# Minibinder swaps against a Streptomyces TetR family regulator

The target is a TetR family transcriptional regulator C-terminal domain-containing protein from Streptomyces.

Target sequence: MERGSLYGTFGDKRRFYLEAVRLYWDVYERHLTAALDTGPLLPALREILTHPVRLDELISDMGVPQGCLVGNTTAELVPQDGDATEVVTRSYRRFTDIVAGALRRAQAAGEVTDTSSPEAQAQLLLYIVQGLSLVSRAGLDRTAALAAIDTALDGLRA

Starting binder sequence: DDDELDVAMLVAAVVQALFRYDDEERAERLARKLIKIAERVANKEMSLEEAKKELIEILREVNSDR

In silico complex, binder last:
Amino acid sequence: MERGSLYGTFGDKRRFYLEAVRLYWDVYERHLTAALDTGPLLPALREILTHPVRLDELISDMGVPQGCLVGNTTAELVPQDGDATEVVTRSYRRFTDIVAGALRRAQAAGEVTDTSSPEAQAQLLLYIVQGLSLVSRAGLDRTAALAAIDTALDGLRA
Amino acid sequence: DDDELDVAMLVAAVVQALFRYDDEERAERLARKLIKIAERVANKEMSLEEAKKELIEILREVNSDR
């Protein structure tokens, strides 16, 4: 249940934080896999890409840090923290693997353009979601964010 | 599933807020509360809607002390 001493000293605080990043990613990965497993891909991707907008809606008035936990960890602790580097690198790889698999199926089905590889398309989507999440720390224009997401998805359409 | 992701995003927000929180003893108490919420959700002892409310309360507590 608890993984030993999760909190106490400076090292325990850092270890607690990184375990929380791992747990967050596990939940996100399950959601991502389930969302992209069935149905048309582009609407499911839209839902995934709008997560920063949903987070802004939930907490923007609370005065707490925004952005993606994985992305924020990257900016704060990488590359000097080897454990953090491993966690975020794995998270990014898992994201692109899952999304590229779904894009490959969508290309075969004629929903997504096959003029670029599913891997390149997945990498682009990673950069878009991380960039949007980072910029949201400076305040999110929700309408502009949704328009940018729709522009990106239009570029994937077959 | 949207509620599950909302909970995950709120957990992430709590973790980030607690990581920079100055009151270490209170941060530990809130971190243990966070862990219990996660366990109860995983064991289906707490609904996702209840978890969202509890997580929002933690965020409000952290912000009120700043």

Every structure and ranking here is a computed prediction, and none is a measurement of binding.

## The binder's ends and helix 1

The first mutant combines the binder swaps D1S, K44G and N63H, and it ranks level with the starting design. Position 1 gives up its contact with target H31, while position 44 stays clear of the target. In helix 3, H63 rests against target V64, replacing the hydrogen bond from N63 to the backbone of target M62. The starting design remains the template, the running best on which each mutant is built.

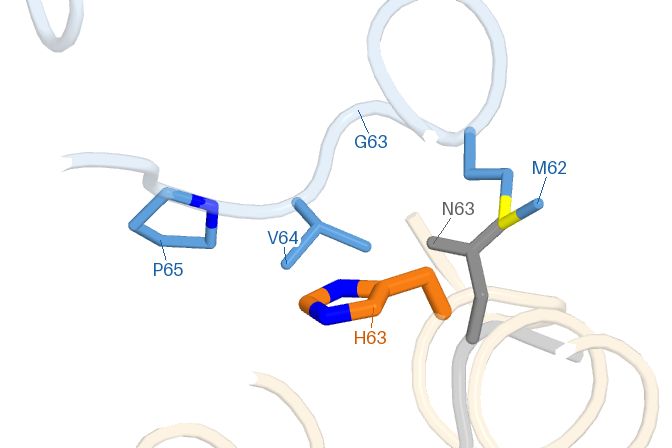
Binder swap N63H beside target M62, G63, V64 and P65, with the old side chain in gray, the new one in orange and target residues in blue. Throughout, dashed lines are the polar contacts of just the one model drawn; the discussion ignores those that don't recur across predictions.

L5P with L59I leaves the rank essentially unchanged. Binder L5, early in helix 1, lies against target Y28, H31 and H51, whereas proline reaches only H31. Proline is often tolerated near the start of a helix, which may limit the cost. In helix 3, I59 keeps the leucine's contacts with target M62 and V64. Neither swap is retained.

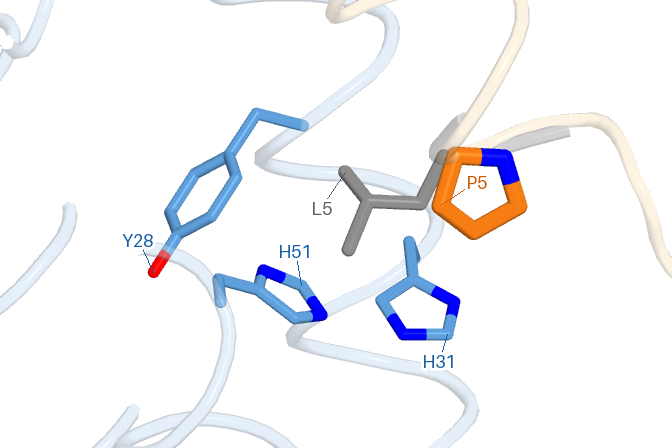
Binder swap L5P with target Y28, H31 and H51.

Pairing L5A with Q16N also produces no real shift in rank, and the template stands. Alanine at position 5 loses hold of the target, which suggests that the leucine is dispensable here. Further along helix 1, N16 preserves the glutamine's contact with target L69 and its hydrogen bond to target N72. The shorter amide also bonds to the backbone of target G67.

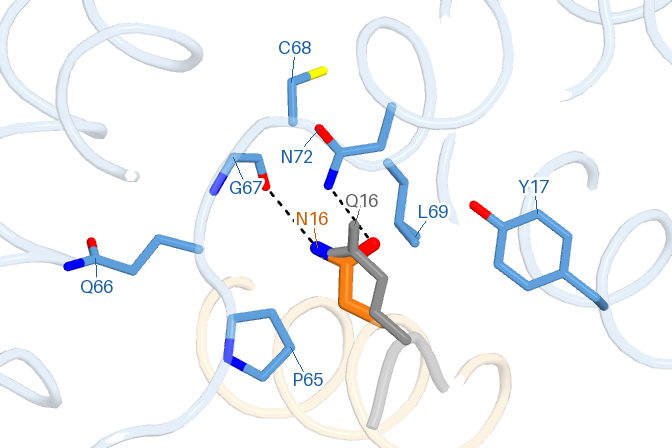
Binder swap Q16N among target Y17, P65, Q66, G67, C68, L69 and N72.

## Around target K13 and E76

The helix 2 mutant carrying E24L and A27D ranks lower and is set aside. In the template, binder E24 forms a hydrogen bond with target Y7 and a salt bridge with target K13, while A27 makes no lasting contact. Leucine can supply neither polar interaction, and aspartate adds a charge nearby. The mutant's placement on the target is too uncertain for its contacts to explain the drop.

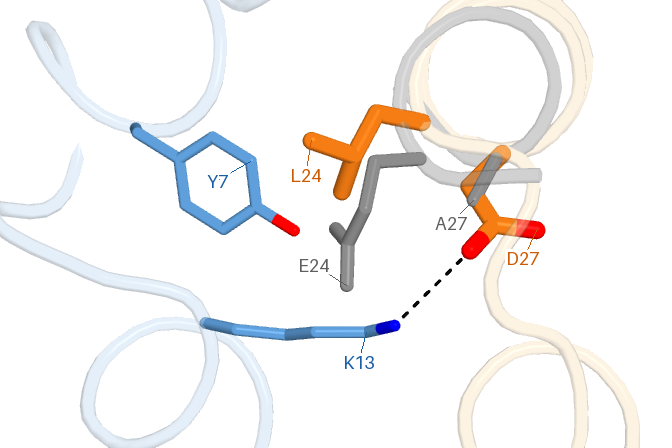
Binder swaps E24L and A27D with target Y7 and K13.

With Q16Y and F19Y in helix 1, the design ranks higher and becomes the template. Where glutamine meets only target L69 and N72, Y16 also spreads across target Y17, P65 and E76, and it forms hydrogen bonds with E76 and R137. A ring tipped with a hydroxyl seems well suited to this partly polar surface. Binder Y19 repeats the phenylalanine's contacts with target K13 and Y17. Position 16 is therefore the likelier source of the gain, although the swaps are not separated.

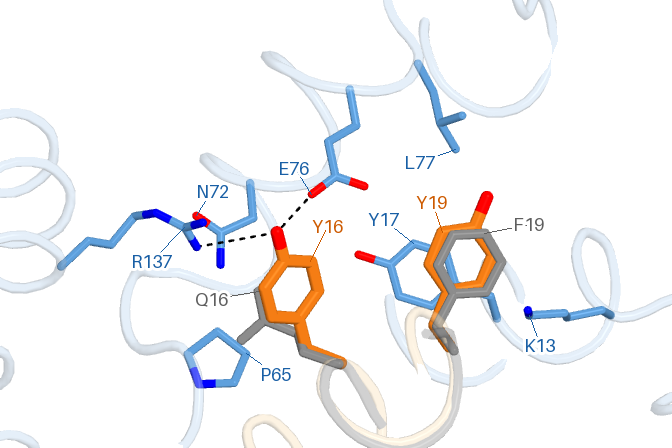
Binder swaps Q16Y and F19Y among target K13, Y17, P65, N72, E76, L77 and R137.

R20Y together with N63R ranks lower, so neither goes forward. Binder R20, in helix 1, forms a salt bridge with target E76, and tyrosine replaces this with a neutral hydrogen bond and side-chain contact. R63 engages target M62 and G63 much as the asparagine does. The missing charge pair is a plausible cause, but an effect of R63 cannot be excluded.

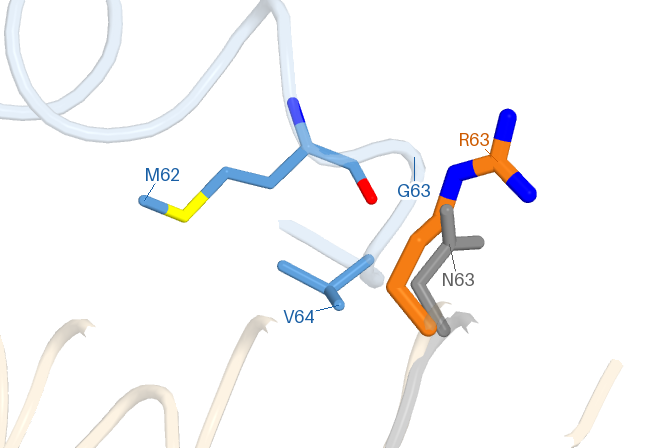
Binder swap N63R beside target M62, G63 and V64.

## Helix 1 beside target R54 and L55

The rank falls when M9Y is combined with R32K, and the template is kept. Binder M9 sits against target H51, R54 and L55. Tyrosine retains only L55 of these and forms a hydrogen bond with the backbone of target G67, so the rigid ring may fit this site less well than an aliphatic chain. Binder Y16 also loses its bond to target R137. At position 32 in helix 2, both basic residues only graze the target.

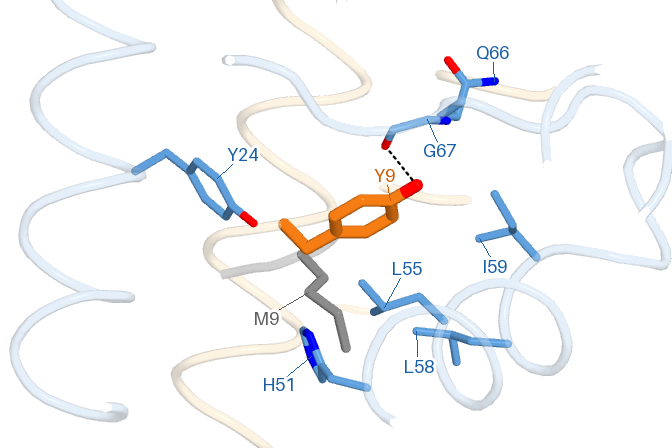
Binder swap M9Y among target Y24, H51, L55, L58, I59, Q66 and G67.

A mutant with M9L, A12G and E28D ranks higher, and all three swaps enter the template. L9 stays against target R54 and L55, while G12 largely gives up the alanine's contacts with target Y24 and L69. In helix 2, E28 has a salt bridge to target R3 and touches Y7. The shorter D28 instead nestles against target S5 and L6 and forms hydrogen bonds with the backbone of L6 and Y7. Aspartate often caps exposed backbone amides at the start of a helix, which could explain the gain, though no swap is isolated.

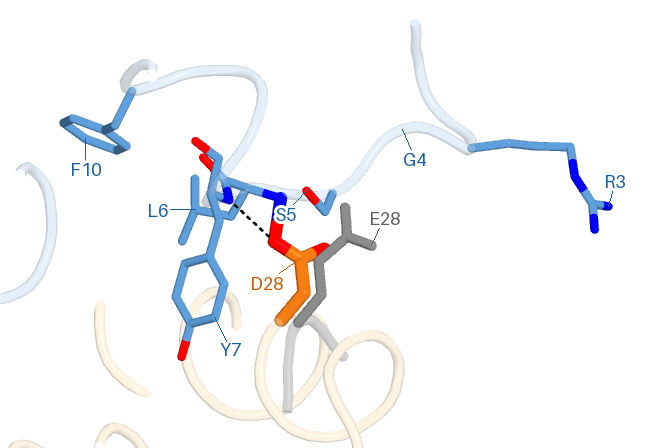
Binder swap E28D with target R3, G4, S5, L6, Y7 and F10.

D6S plus L18E, both in helix 1, ranks far lower and is discarded. Serine loses the salt bridge from binder D6 to target R54 and most of the contact with target L58. Position 18 only brushes the target before and after the swap, but glutamate puts a charge on a hydrophobic position that may support the binder's fold. Binder L9 also loses contact with target R54, and binder V15 with target L69. Either swap could be responsible.

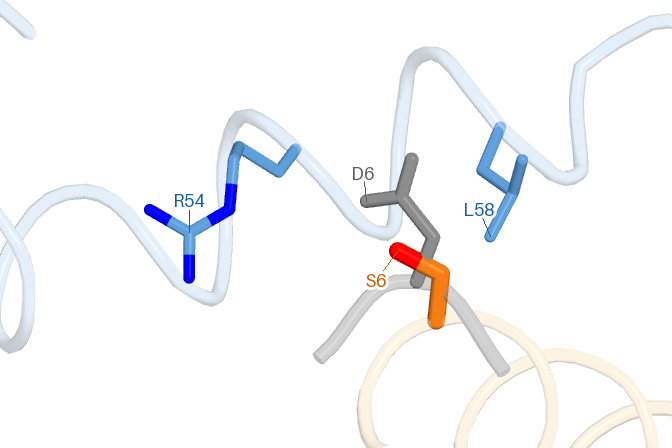
Binder swap D6S with target R54 and L58.

## Position 24 and sites along helix 1

On its own, E24L ranks about the same as the template and is not adopted. Binder E24 by now only skims target Y7, so there is little to lose, and leucine settles against target K13. This points to A27D as the likelier problem in the earlier pairing, with the caveat that the template has since changed.

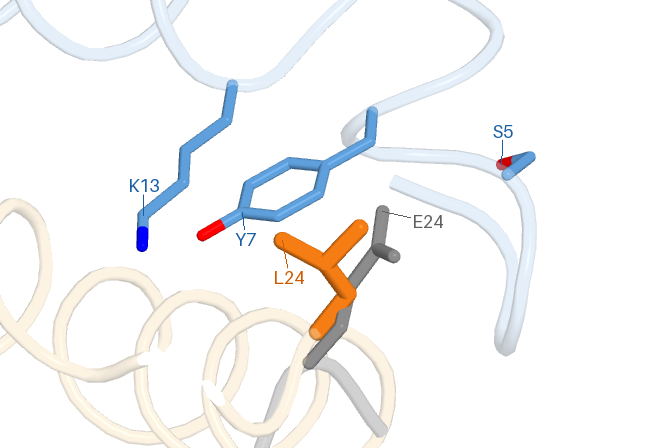
Binder swap E24L near target S5, Y7 and K13.

Y16N and R32Q give a mutant that ranks lower, leaving the template in place. N16 forms a hydrogen bond with target N72 but lacks the tyrosine's broad coverage and its bond to target E76. Q32 loosens the arginine's contact with target L6. Asparagine appears to be a fair substitute for glutamine at position 16 but a poor one for tyrosine.

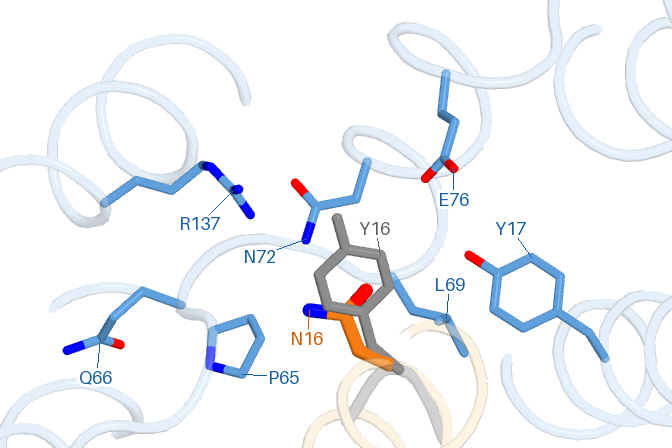
Binder swap Y16N among target Y17, P65, Q66, L69, N72, E76 and R137.

The single swap Y16L likewise ranks lower and is dropped. Leucine still touches target P65 and N72, but it misses Y17, L69 and E76 and has no hydroxyl to offer. With nothing else changed, this mutant ties the loss to position 16. Hydrophobic character alone seems insufficient there.

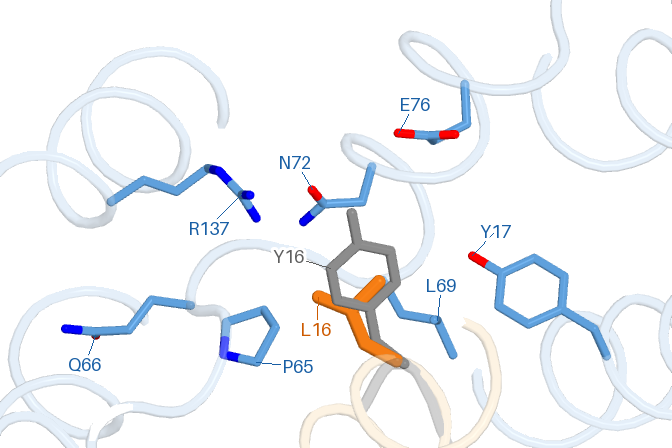
Binder swap Y16L among target Y17, P65, Q66, L69, N72, E76 and R137.

The rank holds steady with D6A and A8T, and the template is unchanged. Alanine removes the salt bridge from position 6 to target R54, but binder D2 forms one in its place. T8 rests against target Y24 and Y28, whereas A8 only grazes Y24 and V27. D6 is thus not indispensable, which casts suspicion on L18E in the earlier drop, although the new contacts may be masking a cost.

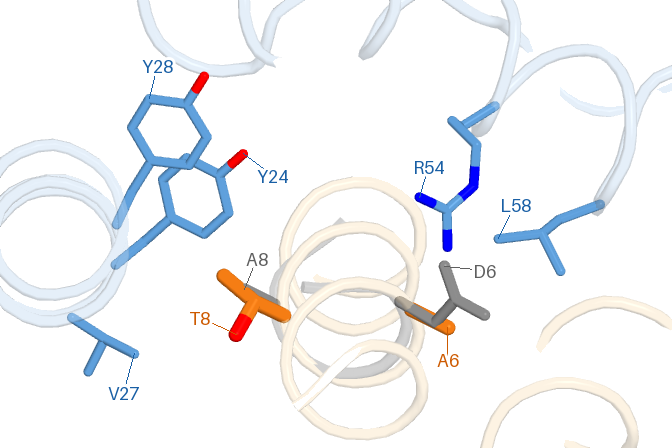
Binder swaps A8T and D6A with target Y24, V27, Y28, R54 and L58.

Combining Y16H, L59W and R60L yields a mutant that ranks far lower and is not kept. H16 maintains the hydrogen bond to target E76, but its smaller ring no longer covers target Y17, P65 or L69. That bond alone therefore seems unable to stand in for tyrosine. In helix 3, W59 keeps target M62 and V64 and adds Q66, while L60 touches M62 as arginine does. These two swaps may add strain that the contacts do not reveal.

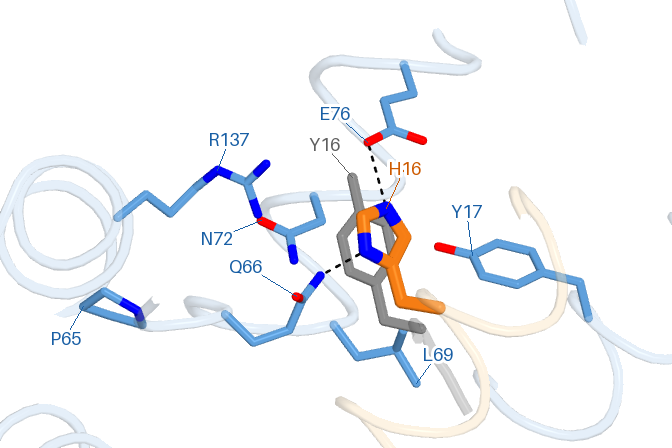
Binder swap Y16H among target Y17, P65, Q66, L69, N72, E76 and R137.

## Around target Y7, Y24 and V64

A27S with N63V ranks higher, and this mutant takes over as the template. In the preceding template, binder A27 lies against target Y7. Serine keeps that contact and adds hydrogen bonds to Y7, and binder A31 now meets the same residue. V63 loses the asparagine's bond to the backbone of target M62 and only skims that loop. The contacts favor S27 as the explanation, though valine may contribute.

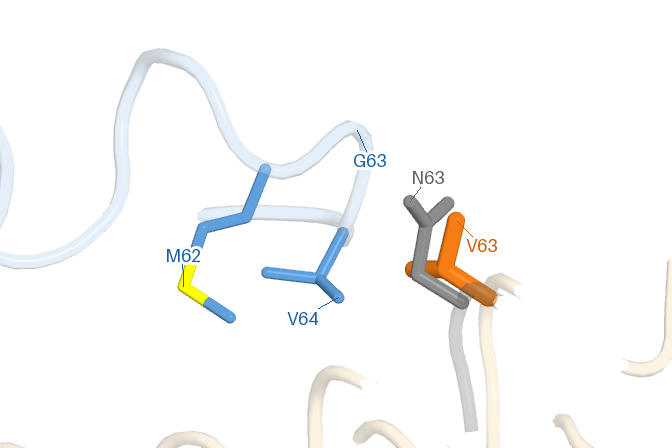
Binder swap N63V beside target M62, G63 and V64.

A8L alone ranks higher and is carried forward. The helix 1 alanine scarcely reaches target Y24, whereas leucine fits against Y24, V27 and Y28. Binder Y16 also regains contact with target L69. The longer nonpolar side chain probably fills space on this aromatic patch that alanine leaves open.

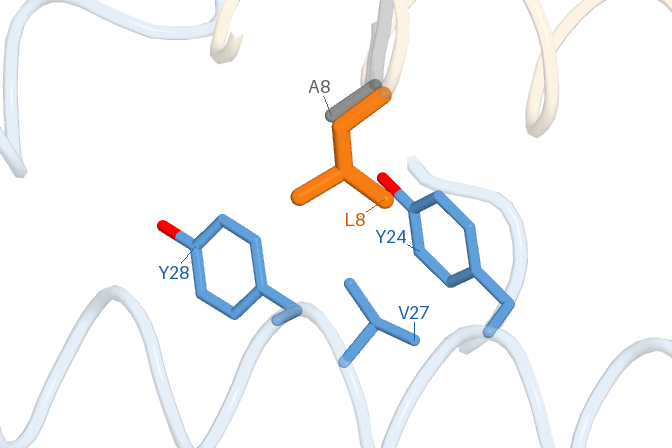
Binder swap A8L with target Y24, V27 and Y28.

A mutant bearing A13Q, R32Q and V63H ranks on a par with the template, which is retained. In helix 1, Q13 firms up the alanine's faint contacts with target L55 and I59 and bonds to the backbone of target P65. H63 adds target G63 to the valine's contact with V64. However, Q32 loses the arginine's hydrogen bond to the backbone of target G4, and binder Y16 slips away from target Y17, P65 and L69. The gains and losses may offset each other.

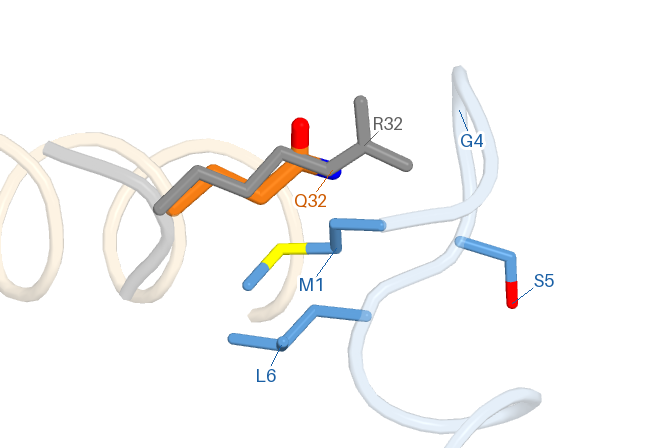
Binder swap R32Q near target M1, G4, S5 and L6.

## The interface as a whole

The best design overall is the A8L mutant, which differs from the start by A8L, M9L, A12G, Q16Y, F19Y, A27S, E28D and N63V. It ranks far higher than the starting design, and its interface is predicted with confidence.

Final binder sequence: DDDELDVLLLVGAVVYALYRYDDEERSDRLARKLIKIAERVANKEMSLEEAKKELIEILREVVSDR

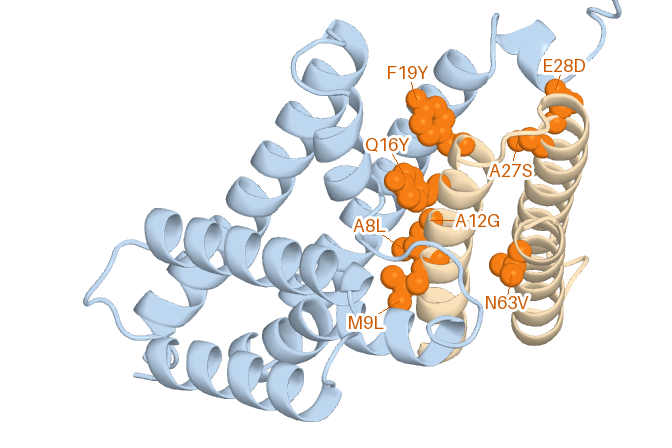
The whole final complex, with the target in pale blue, the binder in pale orange and the side chains that differ from the start as orange spheres.

The predictions favor a binder anchored through helix 1, with the clearest evidence at positions 8 and 16. Position 8 favors leucine against target Y24, V27 and Y28. Position 16 favors tyrosine, which spans target Y17, P65, L69 and N72 and bonds to E76. With less certainty, position 9 suits an aliphatic side chain beside target L55, and position 20 suits an arginine paired with target E76. An acidic residue near target R54 may also help.

On helix 2, the predictions favor short polar side chains: serine at 27 for target Y7, and aspartate at 28 for the backbone of target L6 and Y7. Both arrive alongside other swaps, so their roles are inferred. Helix 3 lies along target M62 and V64, while binder positions 5 and 24 appear tolerant of change.

The swap most clearly to avoid is replacing Y16 with a smaller residue. Tyrosine at 9 or 20, acidic residues at 18 or 27, arginine at 63, and the L59W and R60L pair also warrant caution, although each appears only in combination with other swaps.